Researcher: The target is a YqgF/RNase H-like domain-containing protein from Cyanobacteriota: MTHPATPDLPSQGALAGLDPGRSKCGLVRTDRGRQQLLEALVIPPEQAWGRLEGWLLQGEVQAVILGNGTGSASWRRRLEPLAPVLLVEEHGSTLAARARFFELNPTRGWRRLLPQGLRQPPRDWDDVVAQLLLERLLGHPLAAAPPGGTLKRP

The starting design is a 65-residue minibinder: MTPNERQAEEYYQRGLRAKSLDELKRIMTEWVAAARATGDPDYYMFAFYIGRSMVEAWQAREEAQ

The two are predicted to dock like this:
Amino acid sequence: MTHPATPDLPSQGALAGLDPGRSKCGLVRTDRGRQQLLEALVIPPEQAWGRLEGWLLQGEVQAVILGNGTGSASWRRRLEPLAPVLLVEEHGSTLAARARFFELNPTRGWRRLLPQGLRQPPRDWDDVVAQLLLERLLGHPLAAAPPGGTLKRP
Amino acid sequence: MTPNERQAEEYYQRGLRAKSLDELKRIMTEWVAAARATGDPDYYMFAFYIGRSMVEAWQAREEAQ
């Protein structure tokens, strides 16, 4: 399958991924080579805006990959004057994000014996949803953010 | 001069006097936050574009060295 080029996506530089939400957002950014996450955050919308605004102001990211979920139109409107915004499909992302979460955070001990459908992630995973949006667009996995680059709560 | 114009001039001059990229980034971040707090969307966009332009110019000068 040929992936069509997006005319607004910069050819180089770091990307932000945003999974919008009313109470919490998943927000991630890549390195310049688009191979690894540098930050992966689950934070309230106001804090997500401030972080993303700062990244854009400081040249840390060149474009925003925005999930098309609830609130995405408002986010797109606010972001488009500041940066290229690519709206991408979130369909099926919850199941895929859950599976991806467990790939990135392997279950340990006796919990490995439970069927995966009965295991619950120990935290919110909106950041993994945002990571998957980027991985689908780029066509390859991203290495996980280092521990100092994650924030699970405000 | 309007209050927004005075604020912009002060931040712009602080940015010109910055001694490192990190200092410049802090100054421009402060400016954008201050501009947002005014509630004036045109002034906010002005601060954002100029602030980003100053950061980009600094980075370009470092790459040329």
């Amino acid at each position: 399958m040929t992936h069509p080029a997006t005319p607004d996506l910069p050819s180089q530089g770091a990307l932000a991924g945003l999974d919008p939400g009313r109470s919490k957002c998943g927000l991630v950014r890549t390195d310049r080579g688009r191979q690894q996450l540098l930050e992966a955050l689950v934070i309230p919308p106001e804090q997500a805006w401030g972080r993303l605004e700062g990244w854009l102001l400081q040249g840390e990211v060149q474009a925003v990959i925005l999930g098309n979920g609830t609130g995405s139109a408002s986010w797109r409107r606010r972001l488009e004057p500041l940066a290229p915004v690519l709206l991408v499909e979130e369909h099926g992302s919850t199941l895929a994000a859950r599976a991806r979460f467990f790939e990135l955070n392997p279950t340990r001990g006796w919990r490995r014996l439970l069927p995966q459908g009965l295991r619950q992630p120990p935290r919110d995973w909106d950041d993994v949803v945002a990571q998957l949006l980027l991985e689908r667009l780029l066509g390859h996995p991203l290495a996980a953010a280092p521990p100092g680059g994650t924030l699970k709560r405000p | 001069m309007t209050p927004n114009e005075r604020q912009a001039e002060e931040y712009y001059q602080r940015g010109l006097r910055a001694k490192s990229l990190d200092e410049l980034k802090r100054i421009m971040t402060e400016w954008v936050a201050a501009a947002r707090a005014t509630g004036d969307p045109d002034y906010y966009m002005f601060a954002f574009y100029i602030g980003r332009s100053m950061v980009e110019a600094w980075q370009a000068r470092e790459e040329a060295q």

Where do they meet?

Modeller: The site centres on helical parts of the target, where L56, L57, P81 and L82 offer a nonpolar surface alongside polar E53 and Q58. From binder helix 3, F48 lies against E53 and all three leucines, while Y49 and R52 hydrogen-bond to the target backbone. From binder helix 2, R36 and K25 form salt bridges with target E53 and E60, respectively. All structures and outcomes are computed rather than measured, with each edit's effect inferred from how the predicted interface is rated.

Researcher: What does M1Q do to the binder?

Modeller: It is predicted to be harmless. Position 1 sits in a loop, where neither methionine nor glutamine keeps a contact with the target. The starting design remains the current lead, on which each mutant is built until one outperforms it.

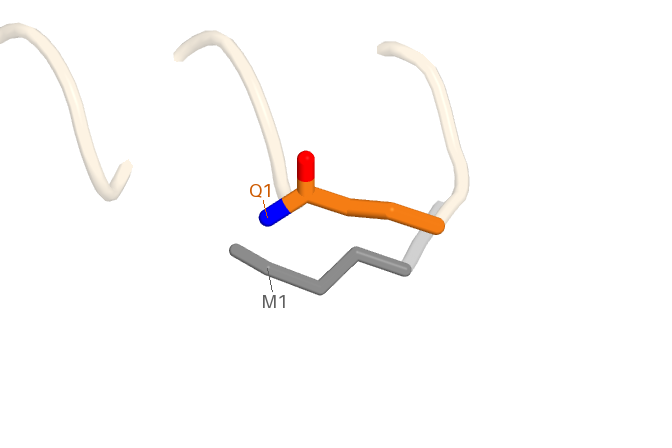
M1Q, with no target residue near enough to draw; close-ups show the old side chain in gray, the new in orange and target residues in blue. Here and below, any dashes link polar atoms that lie close in one sampled model; the discussion ignores those that don't recur across predictions.

Researcher: What about V55I, in helix 3?

Modeller: This mutant outperforms the start in silico. Valine rests against target Q58 alone, whereas isoleucine also reaches L57. The extra carbon probably helps cover that nonpolar side chain. V55I is carried forward.

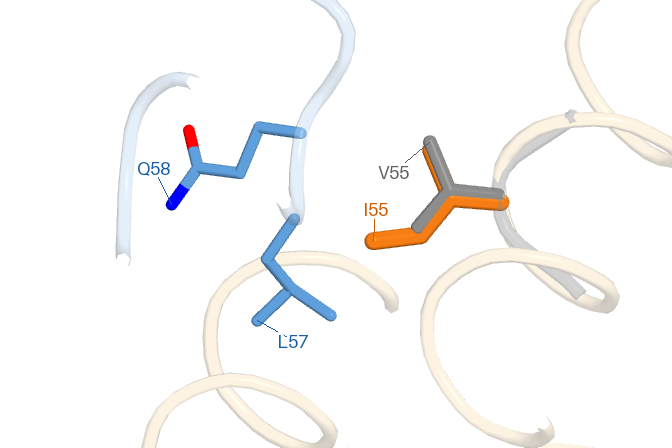
V55I beside target L57 and Q58.

Researcher: And I55R at the same position?

Modeller: The modelled interaction gets weaker. Arginine still lies against target Q58 and hydrogen-bonds to the backbone of L57 and Q58, but gives up isoleucine's packing with L57. Binder R52 also loses its hold on that leucine, although binder M28 now meets it and binder K25 gains a backbone hydrogen bond with Q58. The new contacts apparently cannot replace a close nonpolar fit, so I55 stays.

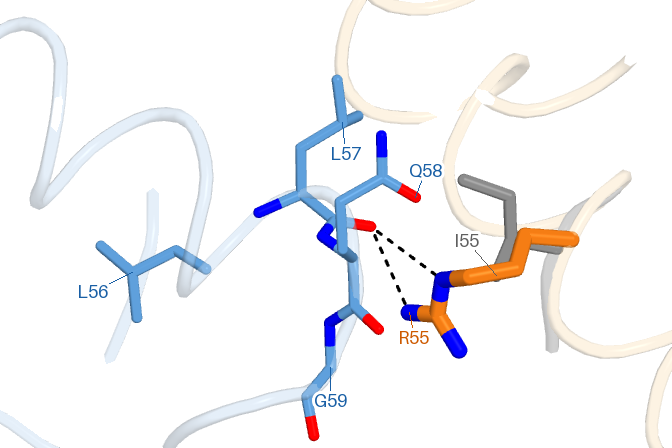
I55R with target L56, L57, Q58 and G59.

Researcher: How does M1Q fare with I55 in place?

Modeller: It is level with the current lead by the score and is not kept. Neither the old nor the new loop residue engages the target steadily.

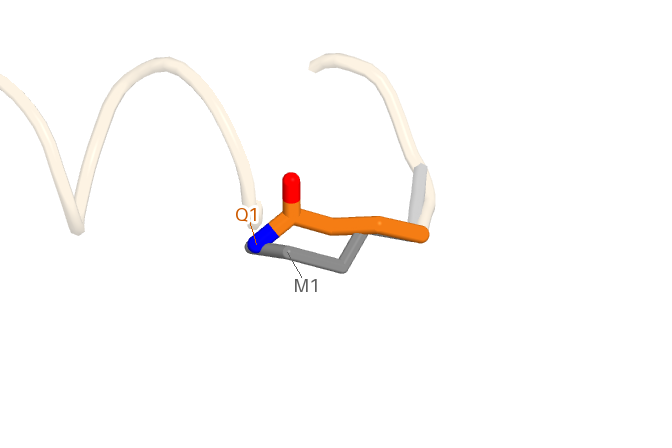
M1Q, with no target residue close enough to be shown.

Researcher: What happens with R52M, in helix 3?

Modeller: It is predicted to be very harmful. Arginine leans on target L57 and hydrogen-bonds to the backbone of L82. Methionine's side chain cannot donate that bond, which may account for the loss. However, the mutant cannot be placed reliably on the target, so its contacts are unknown. R52 stays.

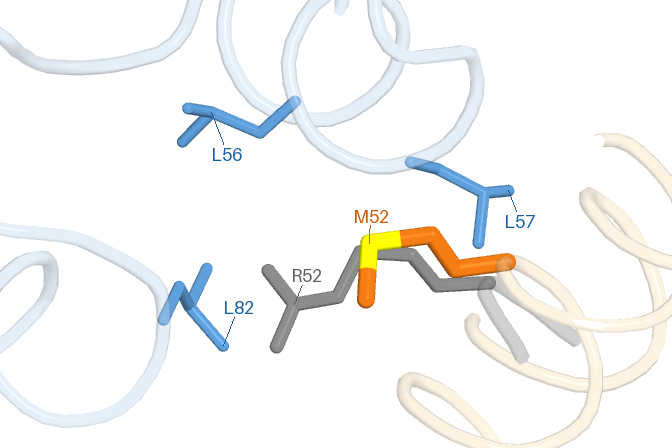
R52M with target L56, L57 and L82.

Researcher: And T29V, in helix 2?

Modeller: The modelled interaction is about as strong as before. Threonine's hydrogen bond to target Q58 gives way to valine's packing against L57 and Q58. Swapping a hydroxyl for a methyl looks like an even trade here, and T29 is retained.

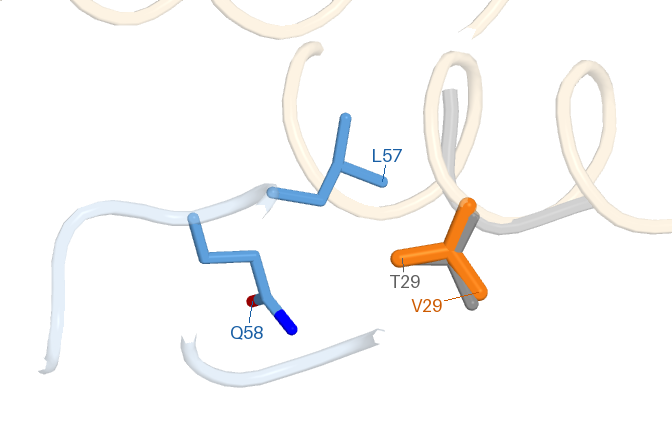
T29V next to target L57 and Q58.

Researcher: What does Y49R do in helix 3?

Modeller: It is predicted to be helpful. Tyrosine hydrogen-bonds to the backbone of target P81, while arginine has no consistent target contact in this mutant, so the contacts do not explain the gain. The current lead becomes V55I/Y49R.

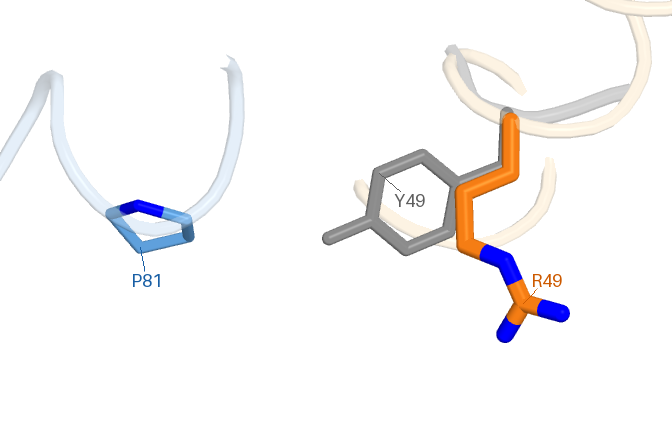
Y49R near target P81.

Researcher: How does I55S compare with that?

Modeller: It is far inferior by the score. Serine hydrogen-bonds to target Q58, and binder K25 adds a backbone hydrogen bond with the same residue, but isoleucine's packing against L57 and Q58 is gone. Serine is probably too small and polar to cover this spot, and the edit is dropped.

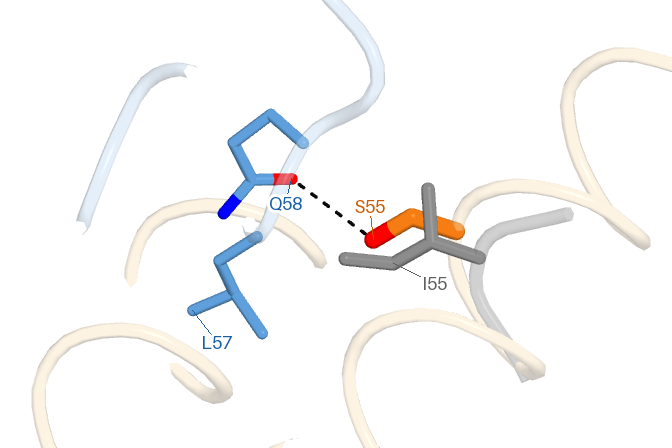
I55S alongside target L57 and Q58.

Researcher: What about M45I, also in helix 3?

Modeller: The modelled interaction gets stronger. Methionine touches target P81 and L82, and isoleucine only P81. Around it, binder Y44 now meets L82 and binder R49 hydrogen-bonds to the P81 backbone, while binder K25 loses its salt bridge to target E60. The shorter, branched side chain may let its neighbours settle against the target. The current lead is now V55I/Y49R/M45I.

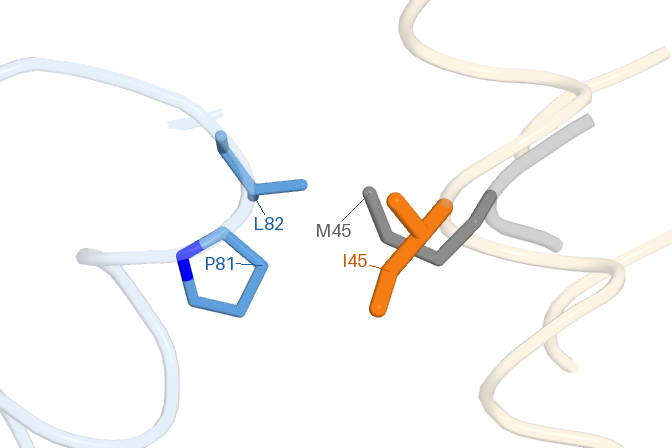
M45I with target P81 and L82.

Researcher: And E56L, further along that binder helix?

Modeller: It is predicted to be harmless, with no gain. Glutamate has no lasting target contact, and leucine only grazes target G59 and Q62. Binder I45 picks up target L82, while binder R52 shifts its hydrogen bond from the backbone of L82 to that of target L56 and packs there too. These changes seem to balance, and the edit is not kept.

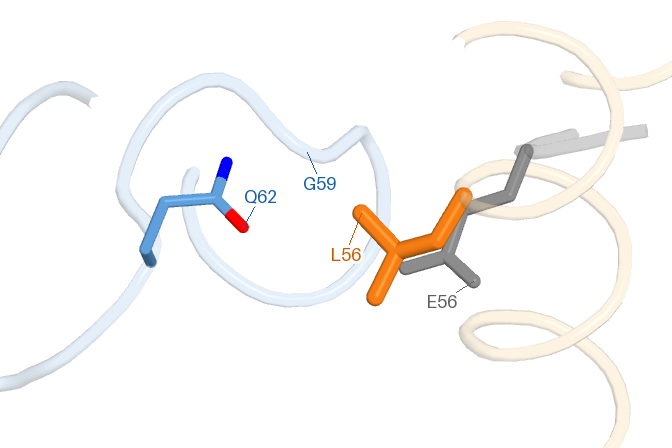
E56L near target G59 and Q62.

Researcher: What does I55T do?

Modeller: It underperforms the current lead in silico. Threonine stays against target Q58 but misses L57. Binder I45 gains target L82, and binder R52 trades the L82 backbone for that of target Q62. Threonine is branched like isoleucine but shorter and polar, which suggests that nonpolar reach matters here. I55 remains.

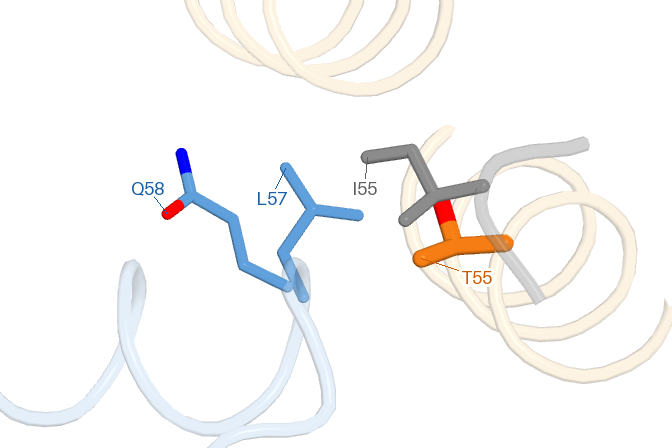
I55T beside target L57 and Q58.

Researcher: How about Q59N, in helix 3?

Modeller: The two designs tie by the score. Glutamine hydrogen-bonds to the backbone of target Q58, whereas asparagine, one carbon shorter, holds no contact. That bond appears to contribute little, though Q59 stays.

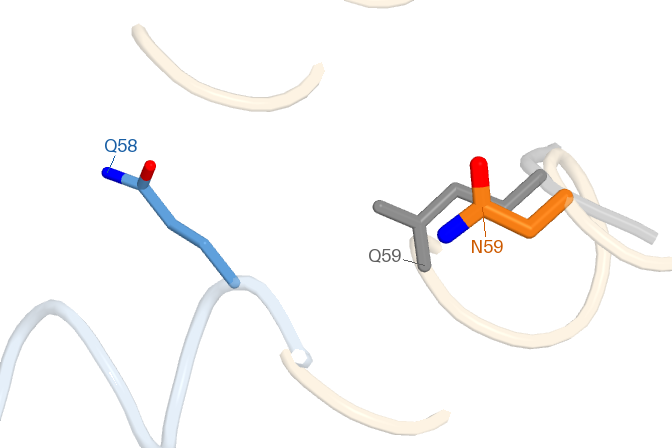
Q59N with target Q58.

Researcher: K25E reverses a charge in helix 2. What follows?

Modeller: The modelled interaction hardly changes. Lysine and glutamate both rest against target Q58. The salt bridge to target E60 is already absent from the current lead, which may be why the reversal is tolerated. It is not carried forward.

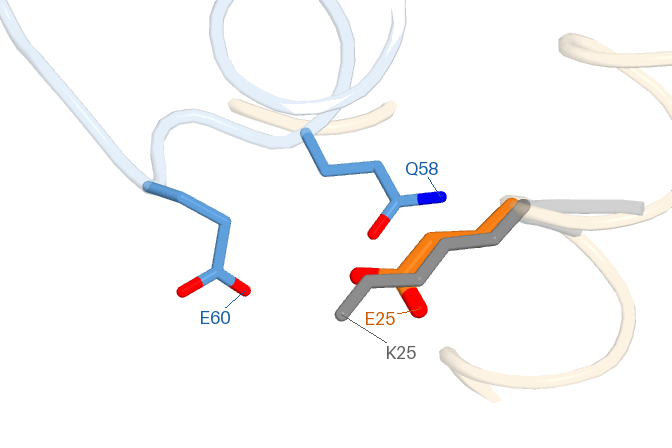
K25E with target Q58 and E60.

Researcher: And T29I, in the same helix?

Modeller: It is predicted to be harmless. In the current lead, threonine only brushes target L57 and Q58, while isoleucine sits against both. As with valine, more nonpolar contact here brings no clear benefit, so T29 stays.

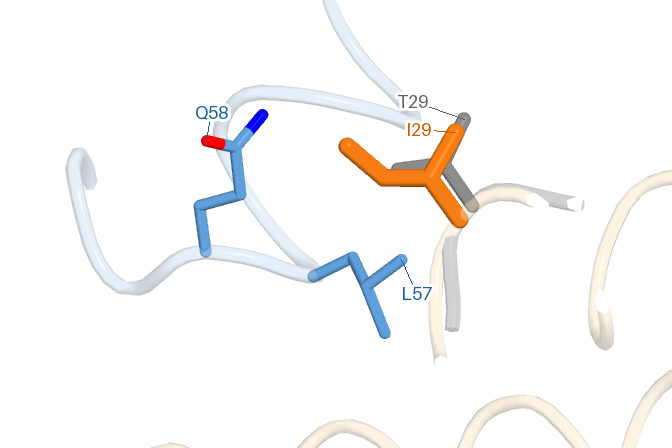
T29I next to target L57 and Q58.

Researcher: What does V32I do, a turn further along the binder?

Modeller: It matches the current lead in silico and is set aside. Valine contacts target L57, and isoleucine adds E53. An extra carbon against a charged residue may offer little.

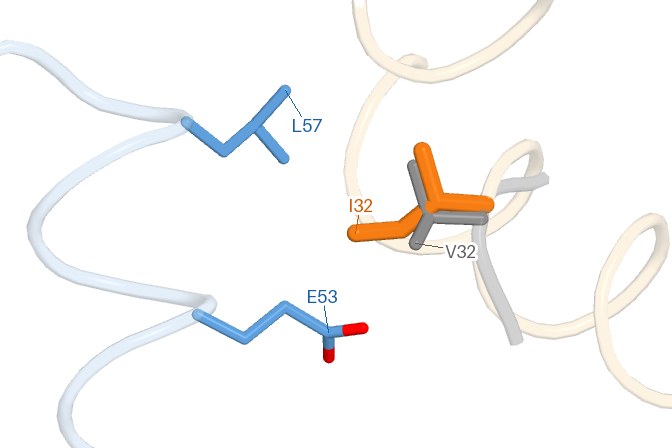
V32I beside target E53 and L57.

Researcher: What about E63D, in helix 3?

Modeller: It is neither superior nor inferior by the score. Glutamate forms a salt bridge with target R32, which the shorter aspartate does not maintain. The pair seems dispensable, perhaps because water competes for both charges. E63 is retained.

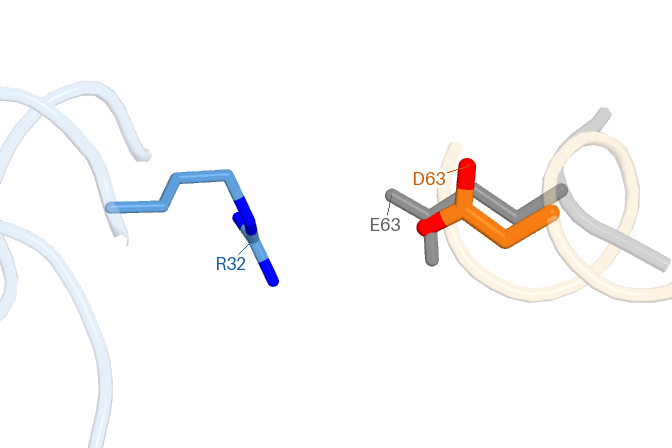
E63D with target R32.

Researcher: And F48P, within helix 3?

Modeller: The modelled interaction gets far weaker. Phenylalanine spans target E53, L56, L57 and L82, while the proline mutant has no trustworthy placement on the target. Proline removes the aromatic ring and also tends to break helices, so either effect could be responsible. F48 stays.

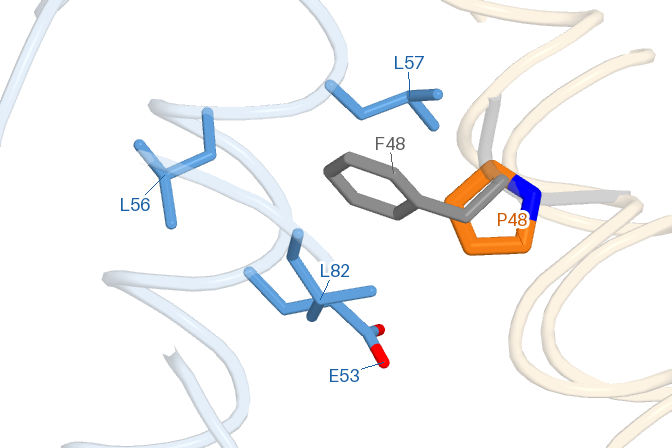
F48P laid onto the earlier design's pose, with target E53, L56, L57 and L82.

Researcher: Which design ranks highest overall?

Modeller: V55I/Y49R/M45I, which far outperforms the start in silico and has a confidently predicted interface. Its sequence is: MTPNERQAEEYYQRGLRAKSLDELKRIMTEWVAAARATGDPDYYIFAFRIGRSMIEAWQAREEAQ

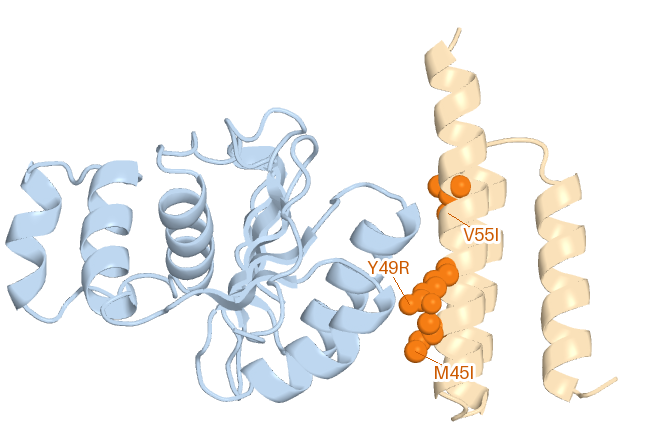
The whole final complex, with the target in pale blue, the binder in pale orange and side chains that differ from the start as orange spheres.

Researcher: What does this target want from a binder?

Modeller: The predictions favor nonpolar cover for its leucine-rich patch, supplied mainly by binder helix 3. That means aromatic F48 across the leucines, isoleucine at 55 reaching target L57 and Q58, and isoleucine over methionine at 45, against target P81. They also favor arginine at binder positions 49 and 52, which in the best design hydrogen-bond to the backbone of target P81 and L82, although R49's benefit appears even without its bond. Binder R36 and Y44 give target E53 polar partners, but no mutant tests them.

The edits to avoid, by these predictions, are polar or charged residues at 55, methionine at 52 and proline at 48. Binder positions 1, 25, 29, 32, 56, 59 and 63 tolerate the substitutions tried without improving, so an added contact alone is no assurance of stronger predicted binding.